The target is a stress-response A/B barrel domain-containing protein.

Target sequence: MIIHLALYRFFPEVSEEQRTACIRELEASTERTGLVAWFTGGRHLALPADEPVQQFIYDYAALWGFTDQQALEAFSIHPAMKQWVATFVRPFVEKLAIANFKDGLSQSKEEGAWACLLRGNEY

Starting nanobody (VHH), numbered sequentially along the chain: QVQLQESGGGLVQPGGSLRLSCAASGSIFSDYVLGWYRQPPGKQREWVATISTDSNTVYADSVKGRFAISRDNAKNTVYLQMNDLKPEDTAVYYCNAVLRKDFSWGQGTQVTVSS

Structure prediction before any mutation:
């Protein structure tokens, strides 16, 4: 399982309704590709601990699971994803962080022993 | 920077139609993502519609199916066709142009939907 992680920070001028439309269209575009084994995402949960590190805070996180690298590569150039990026990411995302990695967490949970490490303390 | 000027606002009956225009000057218009926003009386400015550089469109739920955004890059103009207007569509309408960090706004045009 290959995981594609993206973290998005919007410009302050981007409204909450527009951010919601961005997230909704991401979900729809993800489904239209037919290339994704699973998808999950979430808005940032604001904490008092954020205050001294605001420059590192993102507004939304998305994770996609792919069965193999070919599916991820096809996803990255899919017309549905290109359209979504042009509509929302290019004009409205101030900061973007991406990581691609193997899903060691699911495999480790199936093997059992280190699942407690994933319960770790906060951020 | 791009400079923007809206026009086409006015008084219209419920169920009526208006077409707003926003003329742009000063920069490469085709590189901008364009949008419409509105500020209803006593409320915060709210997003209405966006059109990308490739003319992909997205709408707020409250206007979907009734409003249509379009662009004419040859005329440096973005349009908002408003159909089936309702009293809750009464607002000052602003166009907006975005290129990376630069958000440019027009001065607004009043739309009033009333019997």
């Amino acid at each position: 399982m290959i995981i594609h992680l993206a973290l998005y920070r919007f410009f302050p001028e981007v409204s909450e309704e527009q951010r919601t439309a961005c997230i909704r269209e991401l979900e729809a575009s993800t489904e239209r590709t037919g290339l994704v084994a699973w998808f999950t995402g979430g808005r940032h949960l604001a904490l008092p601990a954020d205050e001294p590190v605001q420059q590192f805070i993102y507004d939304y996180a998305a994770l996609w699971g792919f069965t193999d690298q070919q599916a991820l590569e096809a996803f990255s150039i899919h017309p549905a994803m290109k359209q979504w990026v042009a509509t929302f990411v290019r004009p409205f995302v101030e900061k973007l962080a991406i990581a691609n990695f193997k899903d060691g967490l699911s495999q480790s949970k199936e093997e059992g022993a280190w699942a407690c490490l994933l319960r770790g303390n906060e951020y | 920077q791009v400079q923007l000027q809206e026009s086409g606002g006015g008084l219209v009956q419920p169920g009526g139609s208006l077409r707003l225009s926003c003329a742009a000057s000063g920069s490469i218009f085709s590189d901008y993502v364009l949008g419409w926003y509105r500020q209803p009386p006593g409320k915060q400015r709210e997003w209405v519609a966006t059109i990308s550089t490739d003319s992909n469109t997205v709408y707020a739920d409250s206007v979907k199916g009734r409003f249509a955004i379009s662009r004419d890059n040859a005329k440096n103009t973005v349009y908002l066709q408003m159909n089936d207007l309702k009293p809750e569509d009464t607002a000052v309408y602003y166009c907006n142009a975005v290129l990376r960090k630069d958000f440019s706004w027009g001065q607004g045009t009043q739309v009033t939907v009333s019997s």

All structures and binding changes here are computed predictions, and none has been measured.

## Step 1: F103L

The binder's Phe103, in CDR3, rests against target Phe11, Glu13 and Phe92. Would you call F103L a gain or a loss for binding?

Prediction: Seemingly a loss, so the starting design remains the parent, the design each step builds on. No reliable pose emerges. Leucine may fit this aromatic patch less well than a flat ring does.

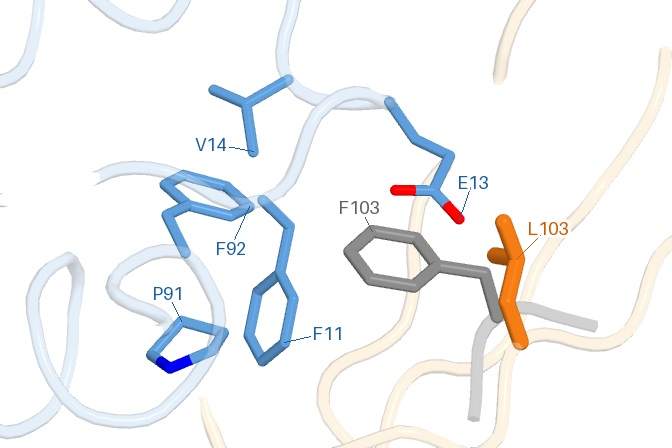
F103L near target Phe11, Glu13 and Phe92, with the old side chain gray, the new one orange and target residues blue. The close-ups each come from a single predicted structure, whose polar contacts are dashed; the text follows the consensus of the predictions, so the two can differ.

## Step 2: V58I/F103M

Val58 in CDR2 touches target Phe88, while Phe103 meets the aromatic patch. What would you expect V58I/F103M to do to binding?

Prediction: Probably weaken it. Both swaps keep hydrophobic side chains, which suggests that shape matters, but the binder cannot be placed with confidence and neither swap can be singled out.

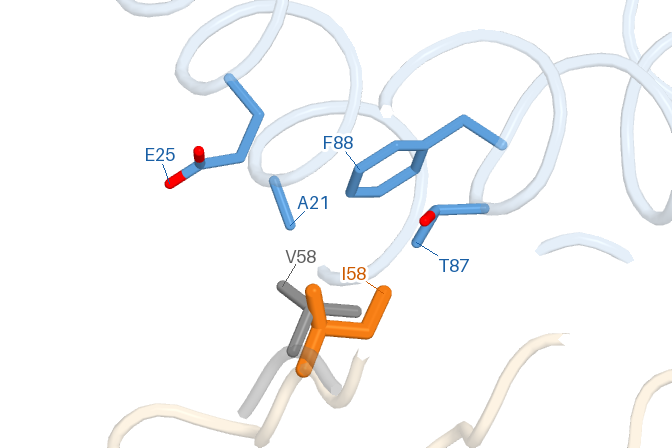
V58I beside target Ala21, Glu25 and Phe88.

## Step 3: V33I/F103K

Val33 in CDR1 lies against target Pro91 and Phe92, sharing the latter with the binder's Phe103. True or false: V33I/F103K weakens predicted binding.

Prediction: True, and the pose is uncertain. A charge beside the aromatic patch or extra bulk at 33 could be responsible.

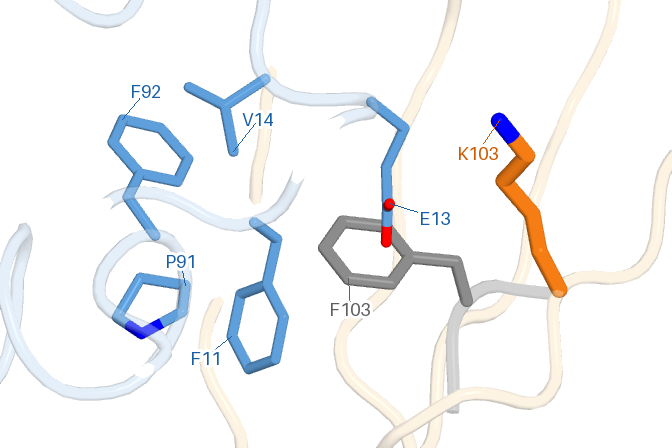
F103K near target Phe11, Glu13 and Phe92.

## Step 4: R100N/F103S

Arg100 in CDR3 grazes target Phe11 and Pro91, next to the patch that Phe103 covers. With R100N/F103S, does the binder hold on any differently?

Prediction: Yes, it is expected to lose hold. There is no dependable structure to explain why, though the smaller polar residues may give up packing without replacing it.

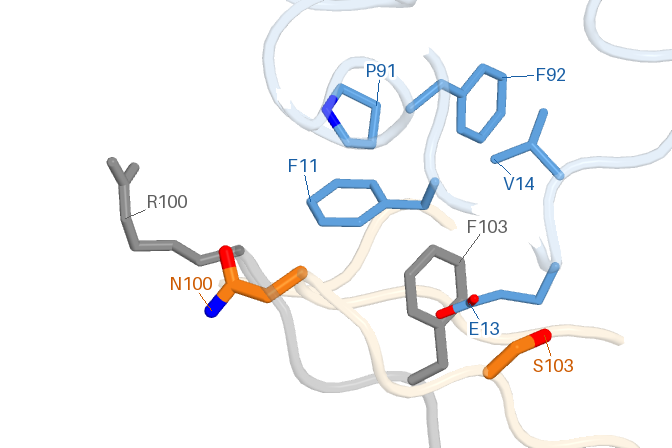
R100N/F103S with target Phe11, Pro91 and Phe92.

## Step 5: D54F

Asp54 in CDR2 only brushes target Ala86. In your view, is D54F a gain or a loss?

Prediction: Seemingly a gain, and this variant becomes the parent. Phe54 settles against target Gln83 and Ala86. The ring probably covers helix surface that the short, charged aspartate could hardly reach.

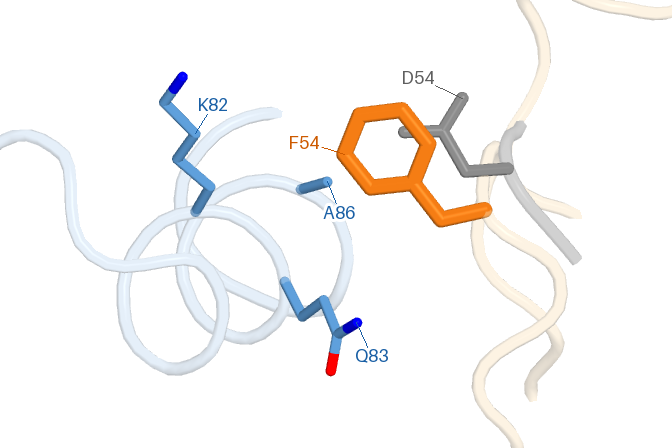
D54F beside target Lys82, Gln83 and Ala86.

## Step 6: S52N/K101G

Ser52 in CDR2 contacts target Thr87, and Lys101 in CDR3 leans on target Phe11. What, if anything, should S52N/K101G do to binding?

Prediction: Probably strengthen it, and both swaps are kept. Asn52 sits against target Ala86 and Thr87 and hydrogen-bonds to the latter. Gly101 just skims target Phe11 and Pro91, and the binder's Asn56 loses a hydrogen bond to target Gln83. The longer reach of asparagine or the backbone freedom of glycine may explain the gain.

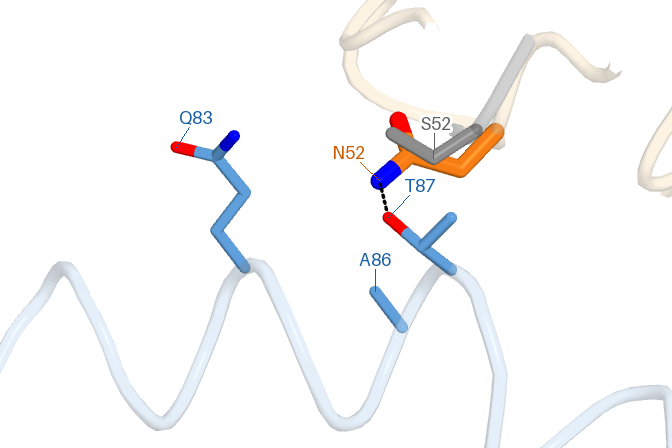
S52N beside target Gln83, Ala86 and Thr87.

## Step 7: F103L

In the new parent, Phe103 still meets target Phe11, Glu13 and Phe92. True or false: F103L weakens this parent's predicted binding.

Prediction: True, by a wide margin. Again no trustworthy pose is found, and leucine seems a poor stand-in for the ring.

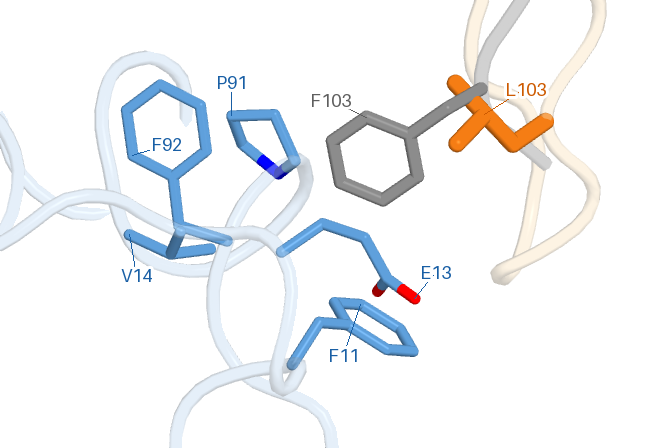
F103L with target Phe11, Glu13 and Phe92.

## Step 8: F54Y/F103T

The binder's Phe54 now rests on target Ala86, and Phe103 on the aromatic patch. If we swap in F54Y/F103T, does the hold change?

Prediction: Yes, the modelled hold is far weaker. With the pose unresolved, the effect of a hydroxyl at 54 cannot be separated from that of a small, branched residue at 103.

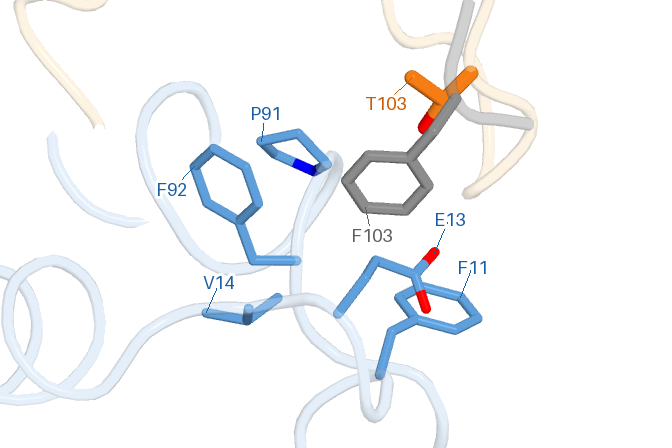
F103T near target Phe11, Glu13 and Phe92.

## Step 9: N52T/G101K

Asn52 touches target Ala86 and hydrogen-bonds to Thr87, while Gly101 lightly meets target Phe11 and Pro91. Is N52T/G101K a gain or a loss?

Prediction: Seemingly a large loss, with no reliable pose. Threonine may be too short to keep the hydrogen bond, and restoring lysine may restrict the loop.

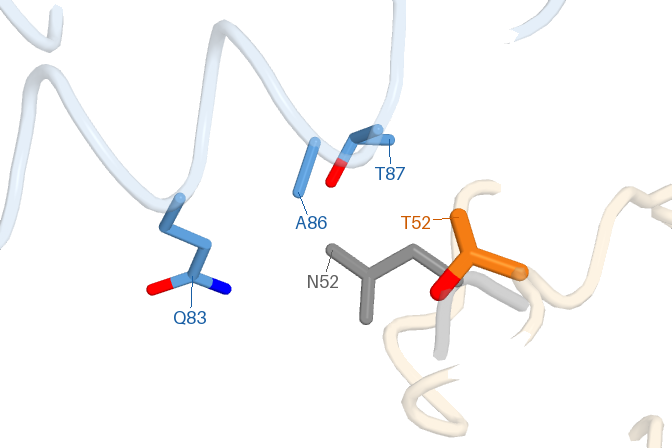
N52T beside target Gln83, Ala86 and Thr87.

## Step 10: V33W/G101D

Val33 sits against target Pro91, which the binder's Gly101 also brushes. How would you expect V33W/G101D to affect binding?

Prediction: Probably weaken it greatly. The binder's placement is uncertain, but tryptophan could crowd the target loop, and aspartate would bring a charge near nonpolar residues.

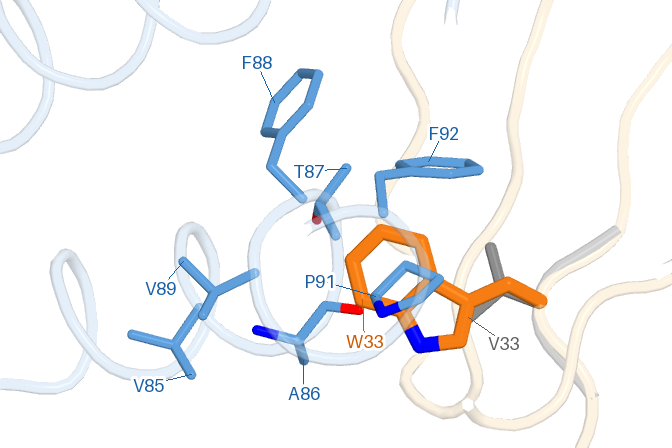
V33W overlaid on the parent's pose, near target Thr87, Pro91 and Phe92.

## Step 11: V98F/G101W

Val98 in CDR3 also contacts target Pro91, close to Gly101. True or false: V98F/G101W makes a weaker predicted binder.

Prediction: True, much weaker. No convincing complex forms in the model, perhaps because two large rings cannot fit around the proline.

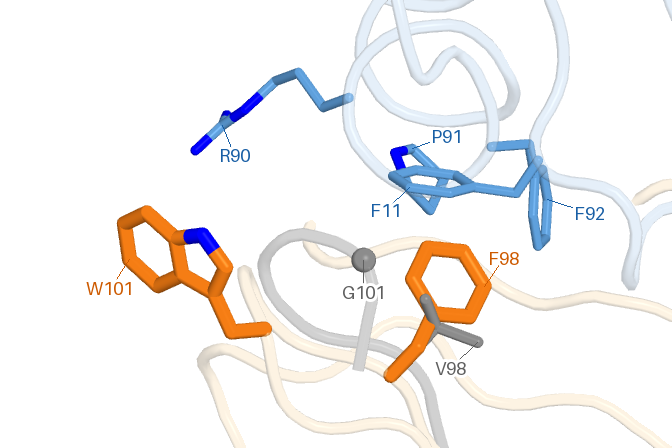
V98F/G101W overlaid on the parent's pose, near target Phe11, Pro91 and Phe92.

## Step 12: G101I

Gly101 makes only glancing contact with target Phe11 and Pro91. Does G101I alone change the binder's hold?

Prediction: Yes, the computed hold drops sharply, and the pose is unclear. This single swap shows that a position with little contact can still matter. A branched side chain may prevent the loop shape or close approach that glycine allows.

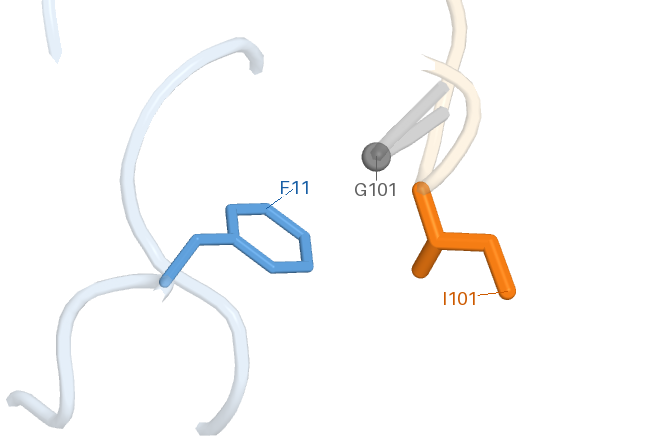
G101I beside target Phe11.

## Step 13: T50M/V58M

In CDR2, Thr50 touches target Phe92 and Val58 touches target Phe88. Would you judge T50M/V58M a gain or a loss?

Prediction: Seemingly a heavy loss. No dependable contacts can be read, but one or both methionines may be too long for spaces that short side chains already fill.

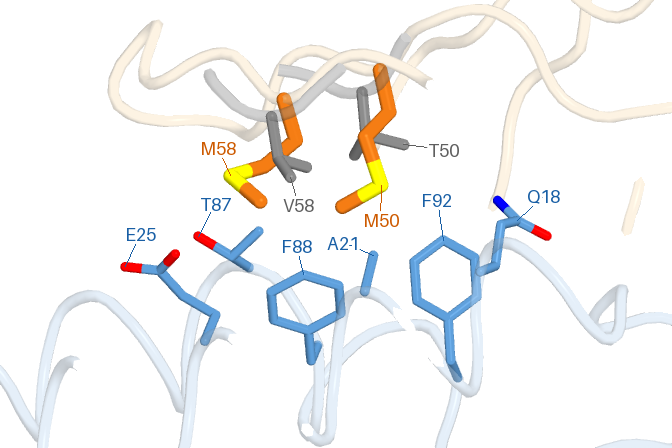
T50M/V58M with target Glu25, Phe88 and Phe92.

## Step 14: V33Y

Val33 rests on target Pro91. What do you expect V33Y to do to binding strength?

Prediction: Probably reduce it greatly, leaving no credible pose. Every larger residue tried at 33 has been part of a loss, and this isolated swap suggests that room is limited.

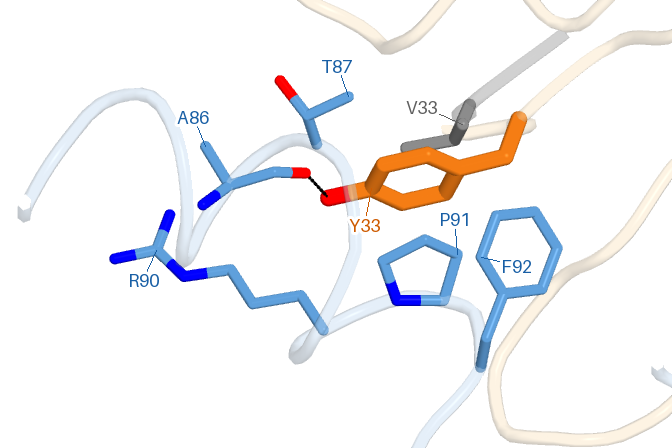
V33Y near target Thr87, Pro91 and Phe92.

## Step 15: F103M

Phe103 covers target Phe11, Glu13 and Phe92. True or false: F103M alone weakens predicted binding.

Prediction: True. Met103 keeps contact with target Glu13 and Phe92 but loses Phe11. The flexible chain apparently replaces only part of the ring's surface.

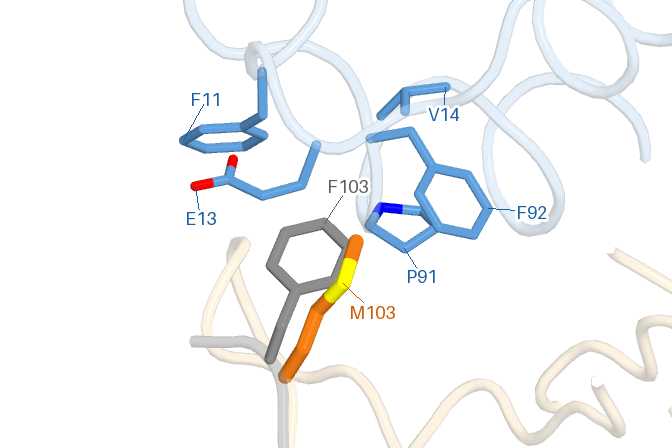
F103M with target Phe11, Glu13 and Phe92.

## Step 16: G101P/F103P

Gly101 skims target Phe11 and Pro91, and Phe103 occupies the neighboring patch. With G101P/F103P, does the binder grip any differently?

Prediction: Yes, its modelled grip is far poorer. Pro101 only grazes target Phe11, and Pro103 has no lasting contact. The binder's Asp31 gains a backbone hydrogen bond to target Arg90, but Thr50 leaves target Phe92. Two prolines may lock CDR3 into an unsuitable shape.

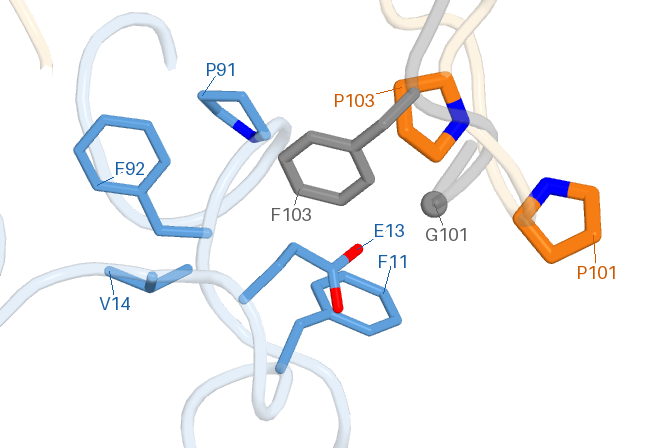
G101P/F103P near target Phe11, Pro91 and Phe92.

## Step 17: F54E/N56H

In CDR2, Phe54 lies on target Ala86 and Asn56 on target Gln83. Is F54E/N56H a gain or a loss, in your view?

Prediction: Seemingly a gain, and both swaps pass into the parent. His56 hydrogen-bonds to target Gln83 and presses against Gln83 and Thr87. Glu54 makes no steady contact, and Asn52 no longer rests on target Ala86. Histidine's polar ring plausibly outweighs those losses, though neither swap is tested alone.

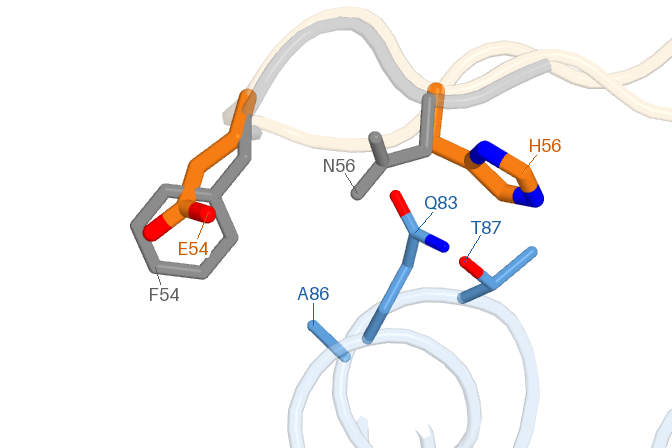
F54E/N56H beside target Gln83, Ala86 and Thr87.

## Step 18: D102T/F103G

Asp102 in CDR3 has no regular partner, while Phe103 contacts target Phe11, Glu13 and Phe92. What would you expect D102T/F103G to do to binding?

Prediction: Probably strengthen it, and this becomes the parent. Neither new residue steadily touches the target, but the pose shifts. Framework residues Tyr37 and Arg45 now meet target Glu17, with Arg45 forming a salt bridge. Trp47 gives up target Glu17 and Gln18, and Thr50 leaves target Phe92.

Earlier replacements at 103 may have weakened the old arrangement without opening a better one. Glycine, together with Thr102 and the current CDR2, may let the binder settle differently.

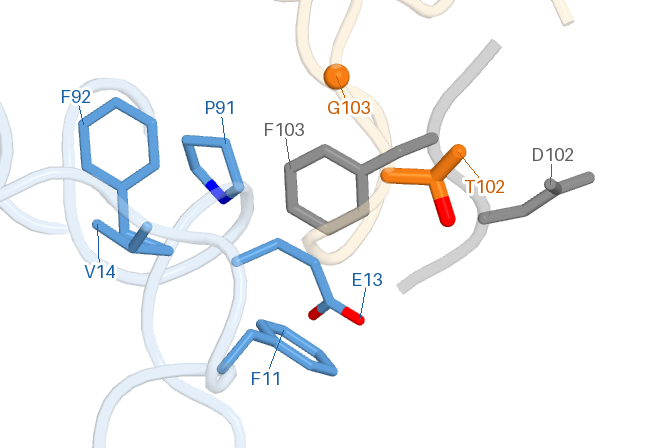
D102T/F103G near target Phe11, Glu13 and Phe92.

## Step 19: N96D/R100G

In CDR3, Asn96 hydrogen-bonds to target Gln18, and Arg100 brushes target Phe11, Arg90 and Pro91. True or false: N96D/R100G weakens predicted binding.

Prediction: True, severely, so the parent stays. No firm pose is available. Aspartate's side chain cannot donate a hydrogen bond as asparagine's can, and both swaps make the binder more negative toward a site with several glutamates. Either effect could contribute.

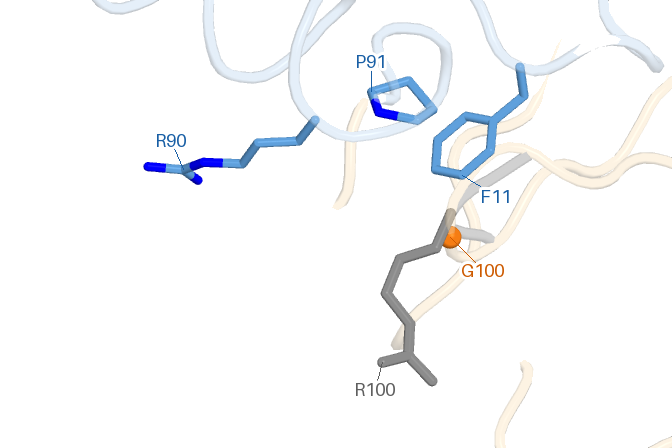
R100G overlaid on the parent's pose, near target Phe11, Arg90 and Pro91.

## Which design comes out best?

The design from step 18 is predicted to bind far better than the start, with a confidently modelled interface. It carries S52N/D54E/N56H/K101G/D102T/F103G.

Final sequence: QVQLQESGGGLVQPGGSLRLSCAASGSIFSDYVLGWYRQPPGKQREWVATINTESHTVYADSVKGRFAISRDNAKNTVYLQMNDLKPEDTAVYYCNAVLRGTGSWGQGTQVTVSS

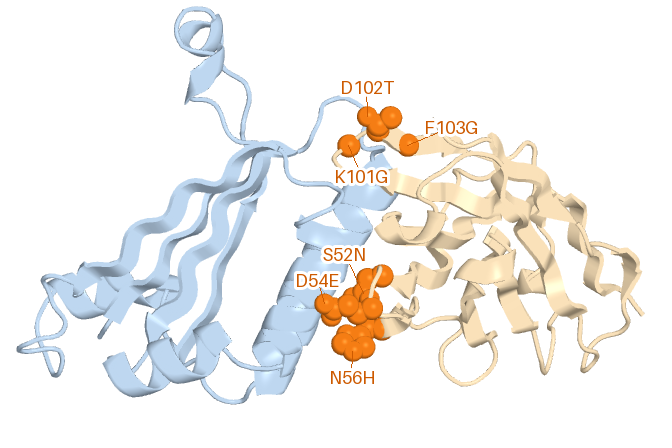
The final complex, with the target pale blue, the binder pale orange and side chains that differ from the start as orange spheres.

## What does this target want from a binder?

The predictions favor compact side chains against the target's hydrophobic residues: binder Val33 on Pro91, Val98 on Pro91 and Phe92, and Val58 on Phe88. They also favor glycine at 101, whose backbone hydrogen-bonds to that of target Pro91 in the final model.

Along the target helix bearing Gln83, Ala86 and Thr87, they favor polar CDR2 residues that also pack well. Asn52 hydrogen-bonds to Thr87, Thr50 rests against it, and His56 lies on Gln83, which also bonds to the backbone of binder Thr57. Position 54 need not make contact.

The framework carries much of the rest. Arg45 pairs with target Glu17, Tyr37 and Trp105 meet target Gln18, and Trp47 covers target Ala21, Glu25 and Phe88. These positions were never varied, so their value is inferred from contacts. Asn96 in CDR3 adds a hydrogen bond to target Gln18.

The predictions disfavor tyrosine at 33 and isoleucine at 101. On the weaker evidence of paired swaps, they also disfavor bulk at 50, 58 and 98, prolines at 101 and 103, and N96D/R100G. Position 103 appears to depend on the pose: phenylalanine is preferred in the original arrangement, while glycine beside Thr102 accompanies a shifted arrangement with better predicted binding.